# Antibody variants against the HTH-type transcriptional regulator Xre

The target, Xre: MSFDPNAIGNRIFTLRTNAKLSQEKLAEKLGVSHRHLGDLERGSSNGSVKILIDIAEYFHVSMDYLLLGRDPSRDQFQNELQAAIDPLEKIKGLL

The starting Fv (chains numbered sequentially; H: heavy, L: light, target residues unprefixed): VH: QVQLVQSGAEVKKPGSSVKVSCKASGGTNNFYRDSWVRQAPGQGLEYLGEVFEIFDTENYNKKFKGRVTITADKSTSTAYMELSSLRSEDTAVYYCARWQFDLGTGTYSESYWGQGTMVTVSS VL: DVVMTQSPLSLPVTLGQPASISCRSSQSSDYSDGYTDINWFQQRPGQSPRRLIYKISNRDSGVPDRFSGSGSGTDFTLKISRVEAEDVGVYYCMQDGIDNTTFGQGTKLEIK

The predicted pose of the binder on its target:
């Protein structure tokens, strides 16, 4: 099973509480209702692709992490071997 | 793998200020939170405040809000804590601590501490 | 402000035996969803503090699995399943709230 709303919700909760944000404050920053964010964290809503992208961007995490829980160091290692190091490095070197 | 090295011990007079530095080395990402904690001789730990690198924000213990300023210089990987209007009860060891954001778990699962900086306030 | 009260303040333990430290907060969480962020720290004699547990029950990187945290509401516990000589030191709980972060007064663990 590749898509798990409960696991996604738990990762959102963990990111939010690490940032010391209430649900209300995070919802405000994302432009969604407090109720919608609460549903996402409880896994009772799947969320749109847009809101999930916004969450990933706000917390500076990959969609692979947010959706699948993939370890970024593992993903980065394999991605760098295969593809896209040049585009990222040419954009600015990710200092 | 991250090492935090603090500036050396300070002896200060009441009413003055002290600024303690905390230089980080060995880290490979910019996802962290830096906190400052002090410990008076023979006493427990006391939280001063923190900077959230990922959000460029600050949080202070209300007890010290008017006297503590925490800043960071990303270009030198150095954090600073300044305590003003020093009093004798501010005599303590001051620690910096870093909580690394572990992207694998989405939490601050790695933590590092500086060696401590003794600040003595005496006339 | 939140007061974190630890019990006991002094804890003599025989090597190899379990140890348990309680921490109670004077107020429930300042998160709107009822979450309480409790951390546990160890300070060995002459050393900087070290985080053991974050978010109530998660071990920090490199922390042995004999350390465990639990609790809910206002009552939280750190357990050491088998005390080793290297566990001597002072243990602190901390509530890490949105704008309300405080340590308990500490529990000194000693080998008797």
């Amino acid at each position: 099973m590749s898509f798990d709303p409960n696991a996604i919700g738990n990762r959102i909760f963990t990111l939010r509480t690490n940032a010391k944000l209430s649900q209300e404050k995070l919802a405000e920053k994302l432009g969604v209702s407090h109720r919608h964010l609460g549903d996402l964290e409880r896994g009772s809503s799947n969320g749109s692709v847009k809101i999930l992208i916004d969450i990933a961007e706000y917390f500076h995490v990959s969609m692979d992490y947010l959706l699948l829980g993939r370890d970024p160091s593992r993903d980065q290692f394999q991605n760098e071997l295969q593809a896209a190091i040049d585009p990222l490095e040419k954009i600015k070197g990710l200092l | 793998q991250v090492q935090l090295v603090q500036s050396g011990a300070e002896v200060k007079k009441p009413g003055s200020s002290v600024k303690v530095s905390c230089k980080a080395s060995g880290g490979t990402n910019n996802f962290y939170r830096d906190s400052w904690v002090r410990q008076a001789p023979g006493q427990g730990l006391e939280y001063l405040g923190e900077v959230f690198e990922i959000f460029d924000t600050e949080n202070y213990n209300k007890k010290f809000k008017g006297r503590v300023t925490i800043t960071a210089d990303k270009s030198t990987s150095t954090a600073y804590m300044e305590l003003s209007s020093l009093r004798s009860e501010d005599t303590a060891v001051y620690y910096c601590a870093r909580w690394q954001f572990d992207l694998g778990t989405g939490t601050y699962s790695e933590s590092y501490w500086g060696q401590g900086t003794m600040v003595t306030v005496s006339s | 402000d939140v007061v974190m009260t630890q019990s006991p303040l002094s804890l003599p333990v025989t090597l190899g035996q379990p140890a348990s430290i309680s921490c109670r907060s004077s107020q429930s969480s300042d998160y709107s969803d009822g979450y309480t962020d409790i951390n546990w720290f160890q300070q060995r004699p002459g050393q900087s503090p070290r985080r053991l547990i974050y978010k109530i029950s998660n071990r920090d990187s490199g922390v042995p699995d004999r350390f465990s945290g639990s609790g809910s509401g206002t009552d939280f516990t750190l357990k050491i399943s088998r005390v080793e000589a290297e566990d001597v030191g002072v243990y602190y709980c901390m509530q890490d709230g949105i704008d309300n972060t405080t340590f308990g007064q500490g529990t000194k663990l000693e080998i008797k």

All structures and binding outcomes described here are computed predictions rather than measurements.

## H:Leu103Pro + L:Tyr31Asp + L:Asp33Tyr

This variant ranks worse than the starting design, which remains the baseline. Originally, H:Leu103 in CDR-H3 rests against Pro72. In CDR-L1, L:Tyr31 contacts Thr17, Lys20 and Leu21 and hydrogen-bonds to the Thr17 backbone, while L:Asp33 forms a salt bridge with Arg16. The variant has no reliable pose, and the changes cannot be judged separately.

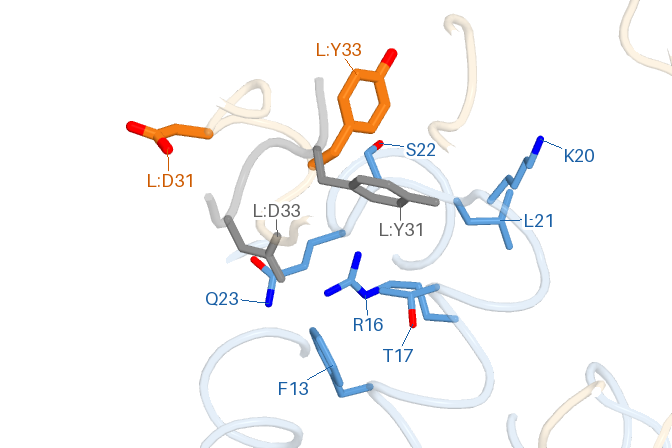
L:Asp33Tyr and L:Tyr31Asp overlaid on the baseline pose near Arg16, Thr17, Lys20 and Leu21, with old side chains gray, new ones orange and target residues blue. In every panel, a dashed line is a polar contact in that particular model; the description keeps to bonds found in a majority of the models.

## H:Phe52Trp + L:Tyr31Leu + L:Lys55Leu

The predicted effect is strongly negative. Tryptophan enlarges a CDR-H2 ring lying against Ala19 and Lys20, and the leucines cannot make the hydrogen bonds that L:Tyr31 and L:Lys55 offer Thr17. Crowding or lost polar contacts could contribute, but no dependable pose emerges to distinguish them.

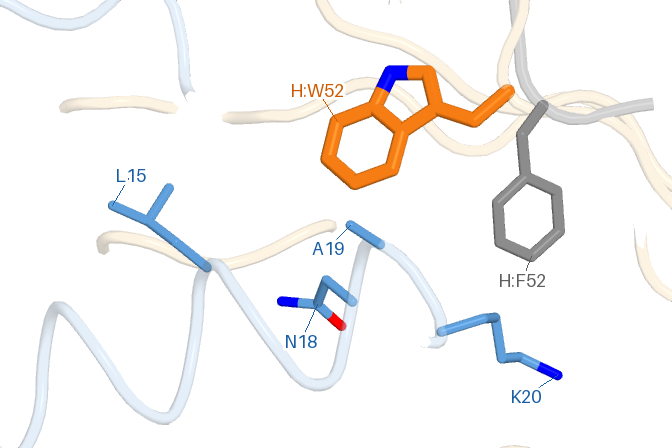
H:Phe52Trp beside Leu15, Asn18, Ala19 and Lys20.

## H:Phe52Tyr + L:Asp37Asn + L:Asp96Val

This combination is predicted to bind far more weakly. Valine removes the CDR-L3 carboxylate that pairs with Lys20, tyrosine adds a hydroxyl near Ala19, and asparagine neutralizes a CDR-L1 residue with no steady target contact. Losing the salt bridge is a plausible cost, although the variant cannot be placed with confidence.

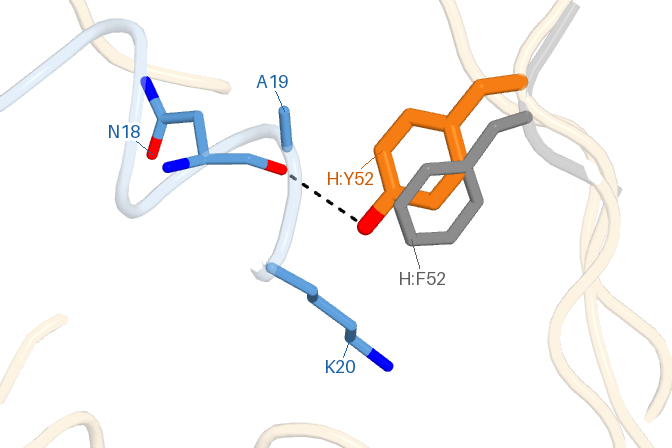
H:Phe52Tyr with Asn18, Ala19 and Lys20.

## H:Arg33His + H:Phe55Met + L:Lys55His

The calculation disfavors this variant. The histidines replace a CDR-H1 positive charge near Lys20 and the CDR-L2 lysine that bonds to Thr17. Methionine replaces a ring nestled against Ala19, Tyr58 and Phe59, perhaps sacrificing aromatic packing. The new contacts are uncertain.

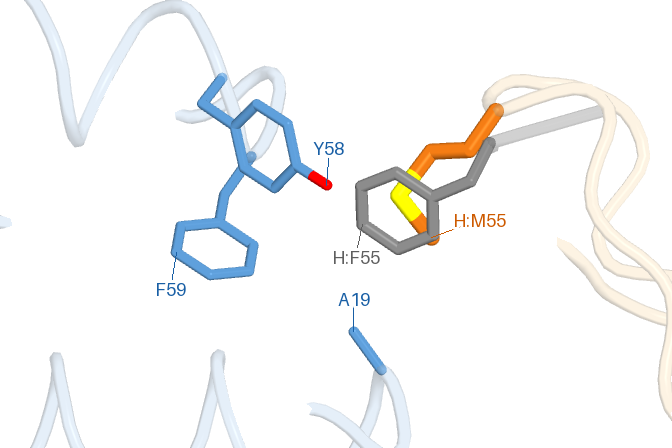
H:Phe55Met overlaid on the baseline pose beside Ala19, Tyr58 and Phe59.

## L:Ile98Glu

This change ranks worse. In CDR-L3, isoleucine lies against Leu21 and Ser22. Glutamate instead hydrogen-bonds to Ser22 and forms a salt bridge with Lys25, while L:Tyr31 loses its packing against Thr17. The new polar contacts may not repay the lost nonpolar contact and the cost of stripping water from a carboxylate.

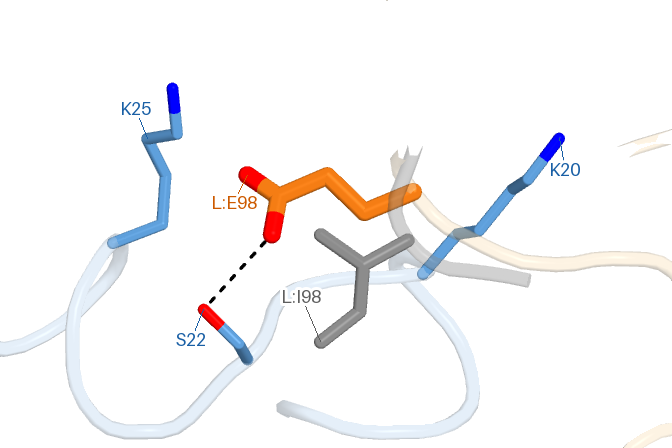
L:Ile98Glu near Lys20, Ser22 and Lys25, with the old binder overlaid on the new pose.

## L:Lys55Leu

On its own, this change is predicted to weaken binding. Lysine donates a hydrogen bond to Thr17, which the shorter, branched leucine cannot do. With no trustworthy pose for the variant, either polarity or shape could be responsible.

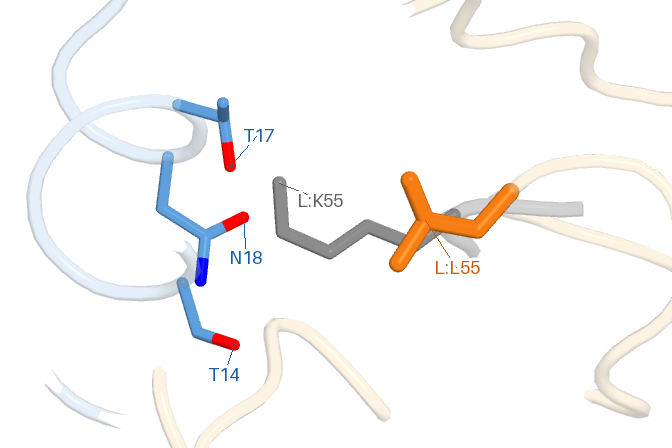
L:Lys55Leu beside Thr14, Thr17 and Asn18.

## H:Arg33Glu

The charge reversal is strongly disfavored by the calculation. Arginine sits near the like-charged Lys20, so the target contacts do not explain the result, and no reliable new pose emerges. One possibility is that another carboxylate overloads a site where H:Glu50 and L:Asp96 already engage that lysine.

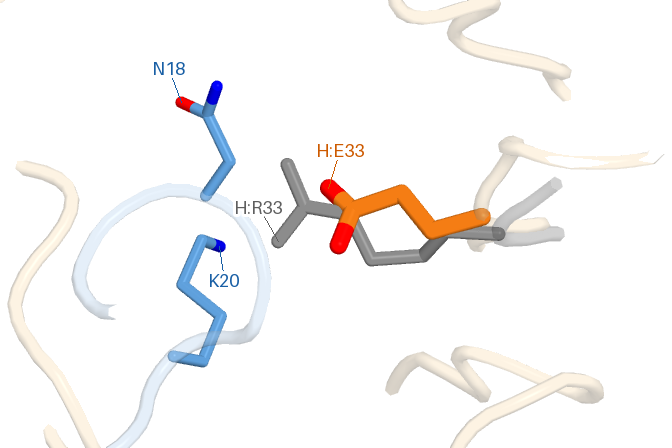
H:Arg33Glu near Asn18 and Lys20.

## L:Lys55Met

This variant ranks about level with the baseline and is not carried forward. Methionine trades the Thr17 hydrogen bond for packing against Phe13 and Thr14 on the same helix. The bond therefore seems replaceable. Since leucine fares worse here, a long, flexible, unbranched side chain may matter more than charge.

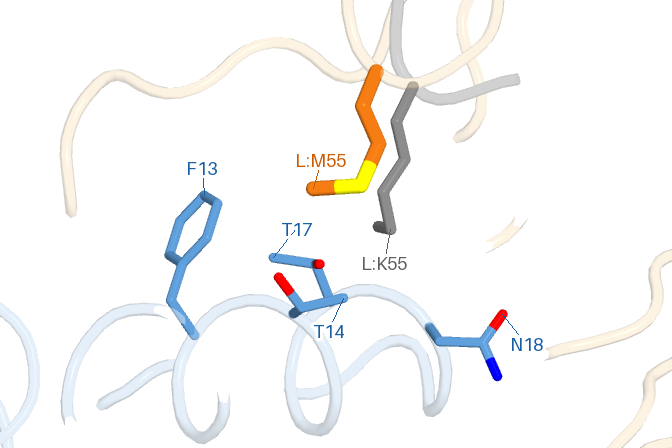
L:Lys55Met with Phe13, Thr14, Thr17 and Asn18.

## H:Ile54Leu + L:Lys55Gln + L:Asp96His

The predicted effect is negative. Leucine shifts the branch point of a CDR-H2 side chain touching His60, glutamine puts a neutral amide near Thr17, and histidine removes an acidic partner of Lys20. The pose is uncertain, and no single change can be blamed.

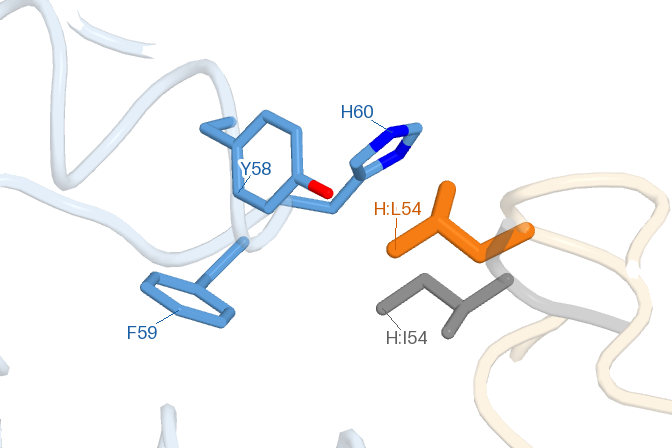
H:Ile54Leu overlaid on the baseline pose near Tyr58, Phe59 and His60.

## H:Tyr108His

This variant is predicted to bind more tightly and becomes the baseline. The CDR-H3 tyrosine leans on Asn18, whereas histidine makes no lasting target contact. Elsewhere, H:Phe52 gains contact with Asn18, H:Phe55 with His60, and H:Phe101 with Thr14. The benefit may be indirect, with the smaller ring letting other residues settle against the target in this pose.

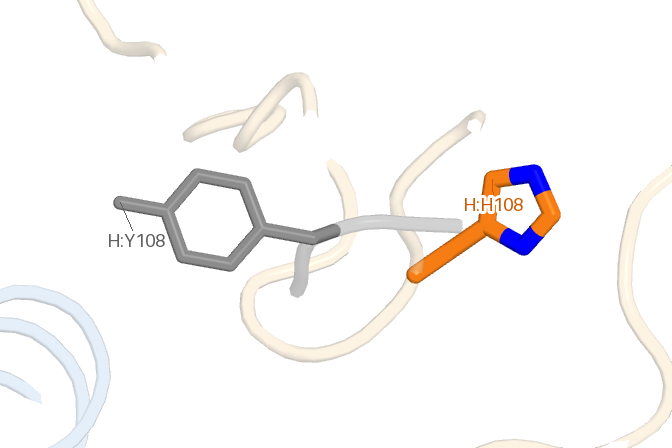
H:Tyr108His, with no target residue close enough to be drawn.

## H:Phe52Ile + H:His108Tyr + L:Asp33Asn

The combination ranks better and is carried forward as the new baseline. The pose shifts, and H:Ile52 touches Ala19 and Lys20 where phenylalanine touched Asn18 and Ala19. The restored H:Tyr108 packs against Asn18 and hydrogen-bonds to its backbone, while H:Thr57 gains a bond to the Ala19 backbone.

L:Asn33 has no steady target contact, giving up both the Arg16 salt bridge and an unfavorable approach to Glu41. H:Glu50 also loses its salt bridge with Lys20. Backbone recognition and reduced repulsion may outweigh these losses, but the credit belongs to the changes together.

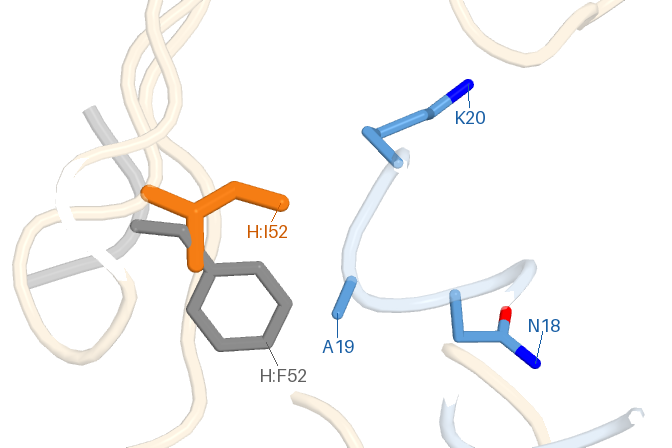
H:Phe52Ile beside Asn18, Ala19 and Lys20.

## H:Phe55Gln + L:Tyr31Phe + L:Ser32Lys

This variant ranks far worse. H:Gln55 retains contact with Ala19 and Tyr58 but loses Phe59. L:Phe31 does not keep the tyrosine's contacts with Phe13 and Thr17, and L:Lys32 finds no stable partner where serine grazed Phe13. Poorer packing on both aromatic patches of the target is a plausible explanation.

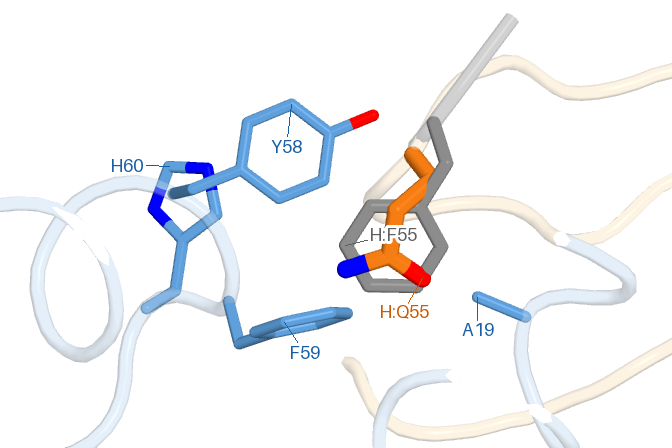
H:Phe55Gln with Ala19, Tyr58, Phe59 and His60.

## H:Asn59Glu

The variant is predicted to bind more weakly. The CDR-H2 asparagine only brushes Lys20, whereas glutamate forms a salt bridge with it. H:Glu50 regains its own bridge, but both it and H:Arg33 lose their packing against that lysine. Extra charge pairing here may be worth less than the packing it displaces.

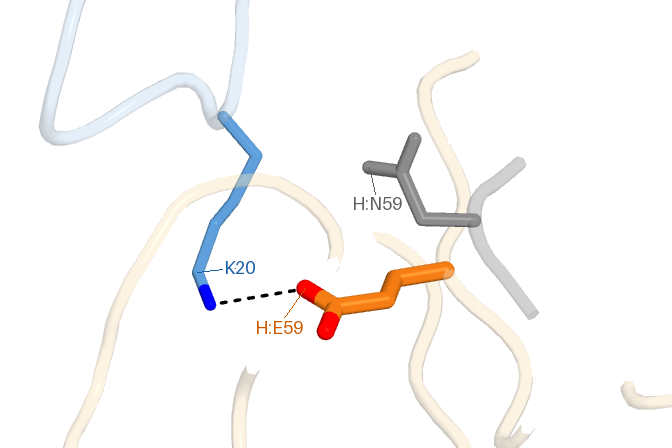
H:Asn59Glu beside Lys20.

## H:Thr57Gln + H:Asn59Asp + H:Leu103Ile

The calculation strongly disfavors this combination. Glutamine lengthens the residue that bonds to the Ala19 backbone, aspartate adds negative charge near Lys20, and isoleucine reshapes a side chain seated against Val61, Tyr65 and Pro72. Any of these could disturb the fit, and no convincing pose is available to show which does.

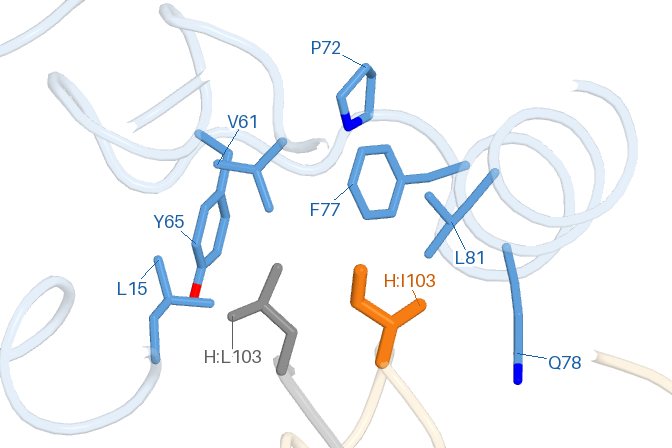
H:Leu103Ile among target residues including Leu15, Val61, Tyr65 and Pro72.

## H:Arg33Trp + H:Tyr108Asp + L:Ile98Leu

The predicted effect is strongly negative, and the baseline stands. Tryptophan brings a bulky ring to the Lys20 site, aspartate replaces the ring and hydroxyl facing Asn18, and leucine alters the branching against Thr17, Lys20 and Leu21. The resulting contacts cannot be assigned reliably, so the cause remains open.

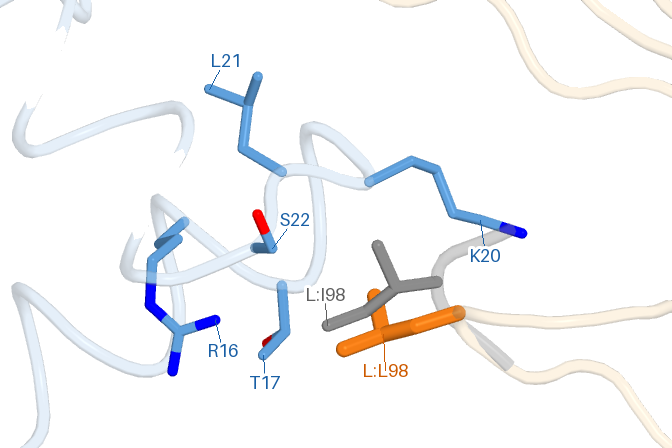
L:Ile98Leu near Arg16, Thr17, Lys20, Leu21 and Ser22.

## The final design

The best design comes from H:Phe52Ile + H:His108Tyr + L:Asp33Asn. Because H:Tyr108 is restored, it differs from the start only by H:Phe52Ile + L:Asp33Asn. It ranks far better than the start, and its interface is predicted with moderate confidence.

Its sequence: VH: QVQLVQSGAEVKKPGSSVKVSCKASGGTNNFYRDSWVRQAPGQGLEYLGEVIEIFDTENYNKKFKGRVTITADKSTSTAYMELSSLRSEDTAVYYCARWQFDLGTGTYSESYWGQGTMVTVSS VL: DVVMTQSPLSLPVTLGQPASISCRSSQSSDYSNGYTDINWFQQRPGQSPRRLIYKISNRDSGVPDRFSGSGSGTDFTLKISRVEAEDVGVYYCMQDGIDNTTFGQGTKLEIK

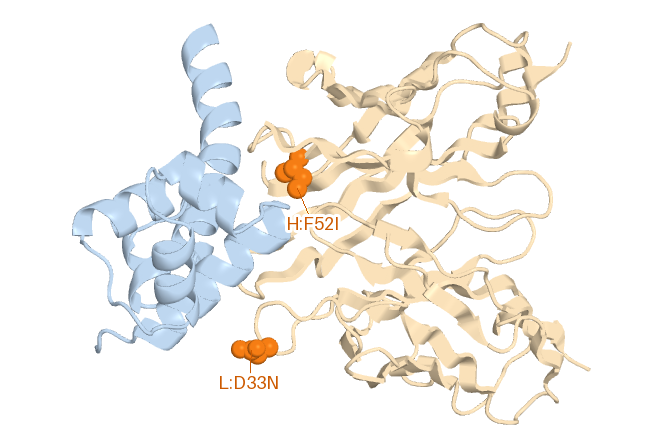
The final complex, with Xre pale blue, the binder pale orange and the side chains that differ from the start as orange spheres.

## What Xre wants from a binder

The predictions favor a close fit around Asn18, Ala19 and Lys20, where a helix gives way to a loop. In the best design, H:Tyr108 and H:Thr57 supply hydrogen bonds to the target backbone, and H:Phe31 and H:Ile52 supply nonpolar packing. Lys20 meets the carboxylate of L:Asp96 and the backbone of L:Gly97.

Around this center, the favored design places aromatic rings at H:Phe55, against Tyr58 and Phe59, and at L:Tyr31 and L:Tyr35, against Phe13. Aliphatic side chains complete the surface, with L:Ile98 on Leu21, H:Ile54 on His60, and H:Leu103 on Val61, Tyr65 and Pro72. Most of these preferences rest on modelled contacts or combined changes rather than isolated ones.

Single changes give the clearest warnings: the calculation disfavors glutamate in place of H:Arg33, H:Asn59 or L:Ile98, and leucine in place of L:Lys55. On this surface, the predictions favor preserving packing and backbone hydrogen bonds over adding salt bridges.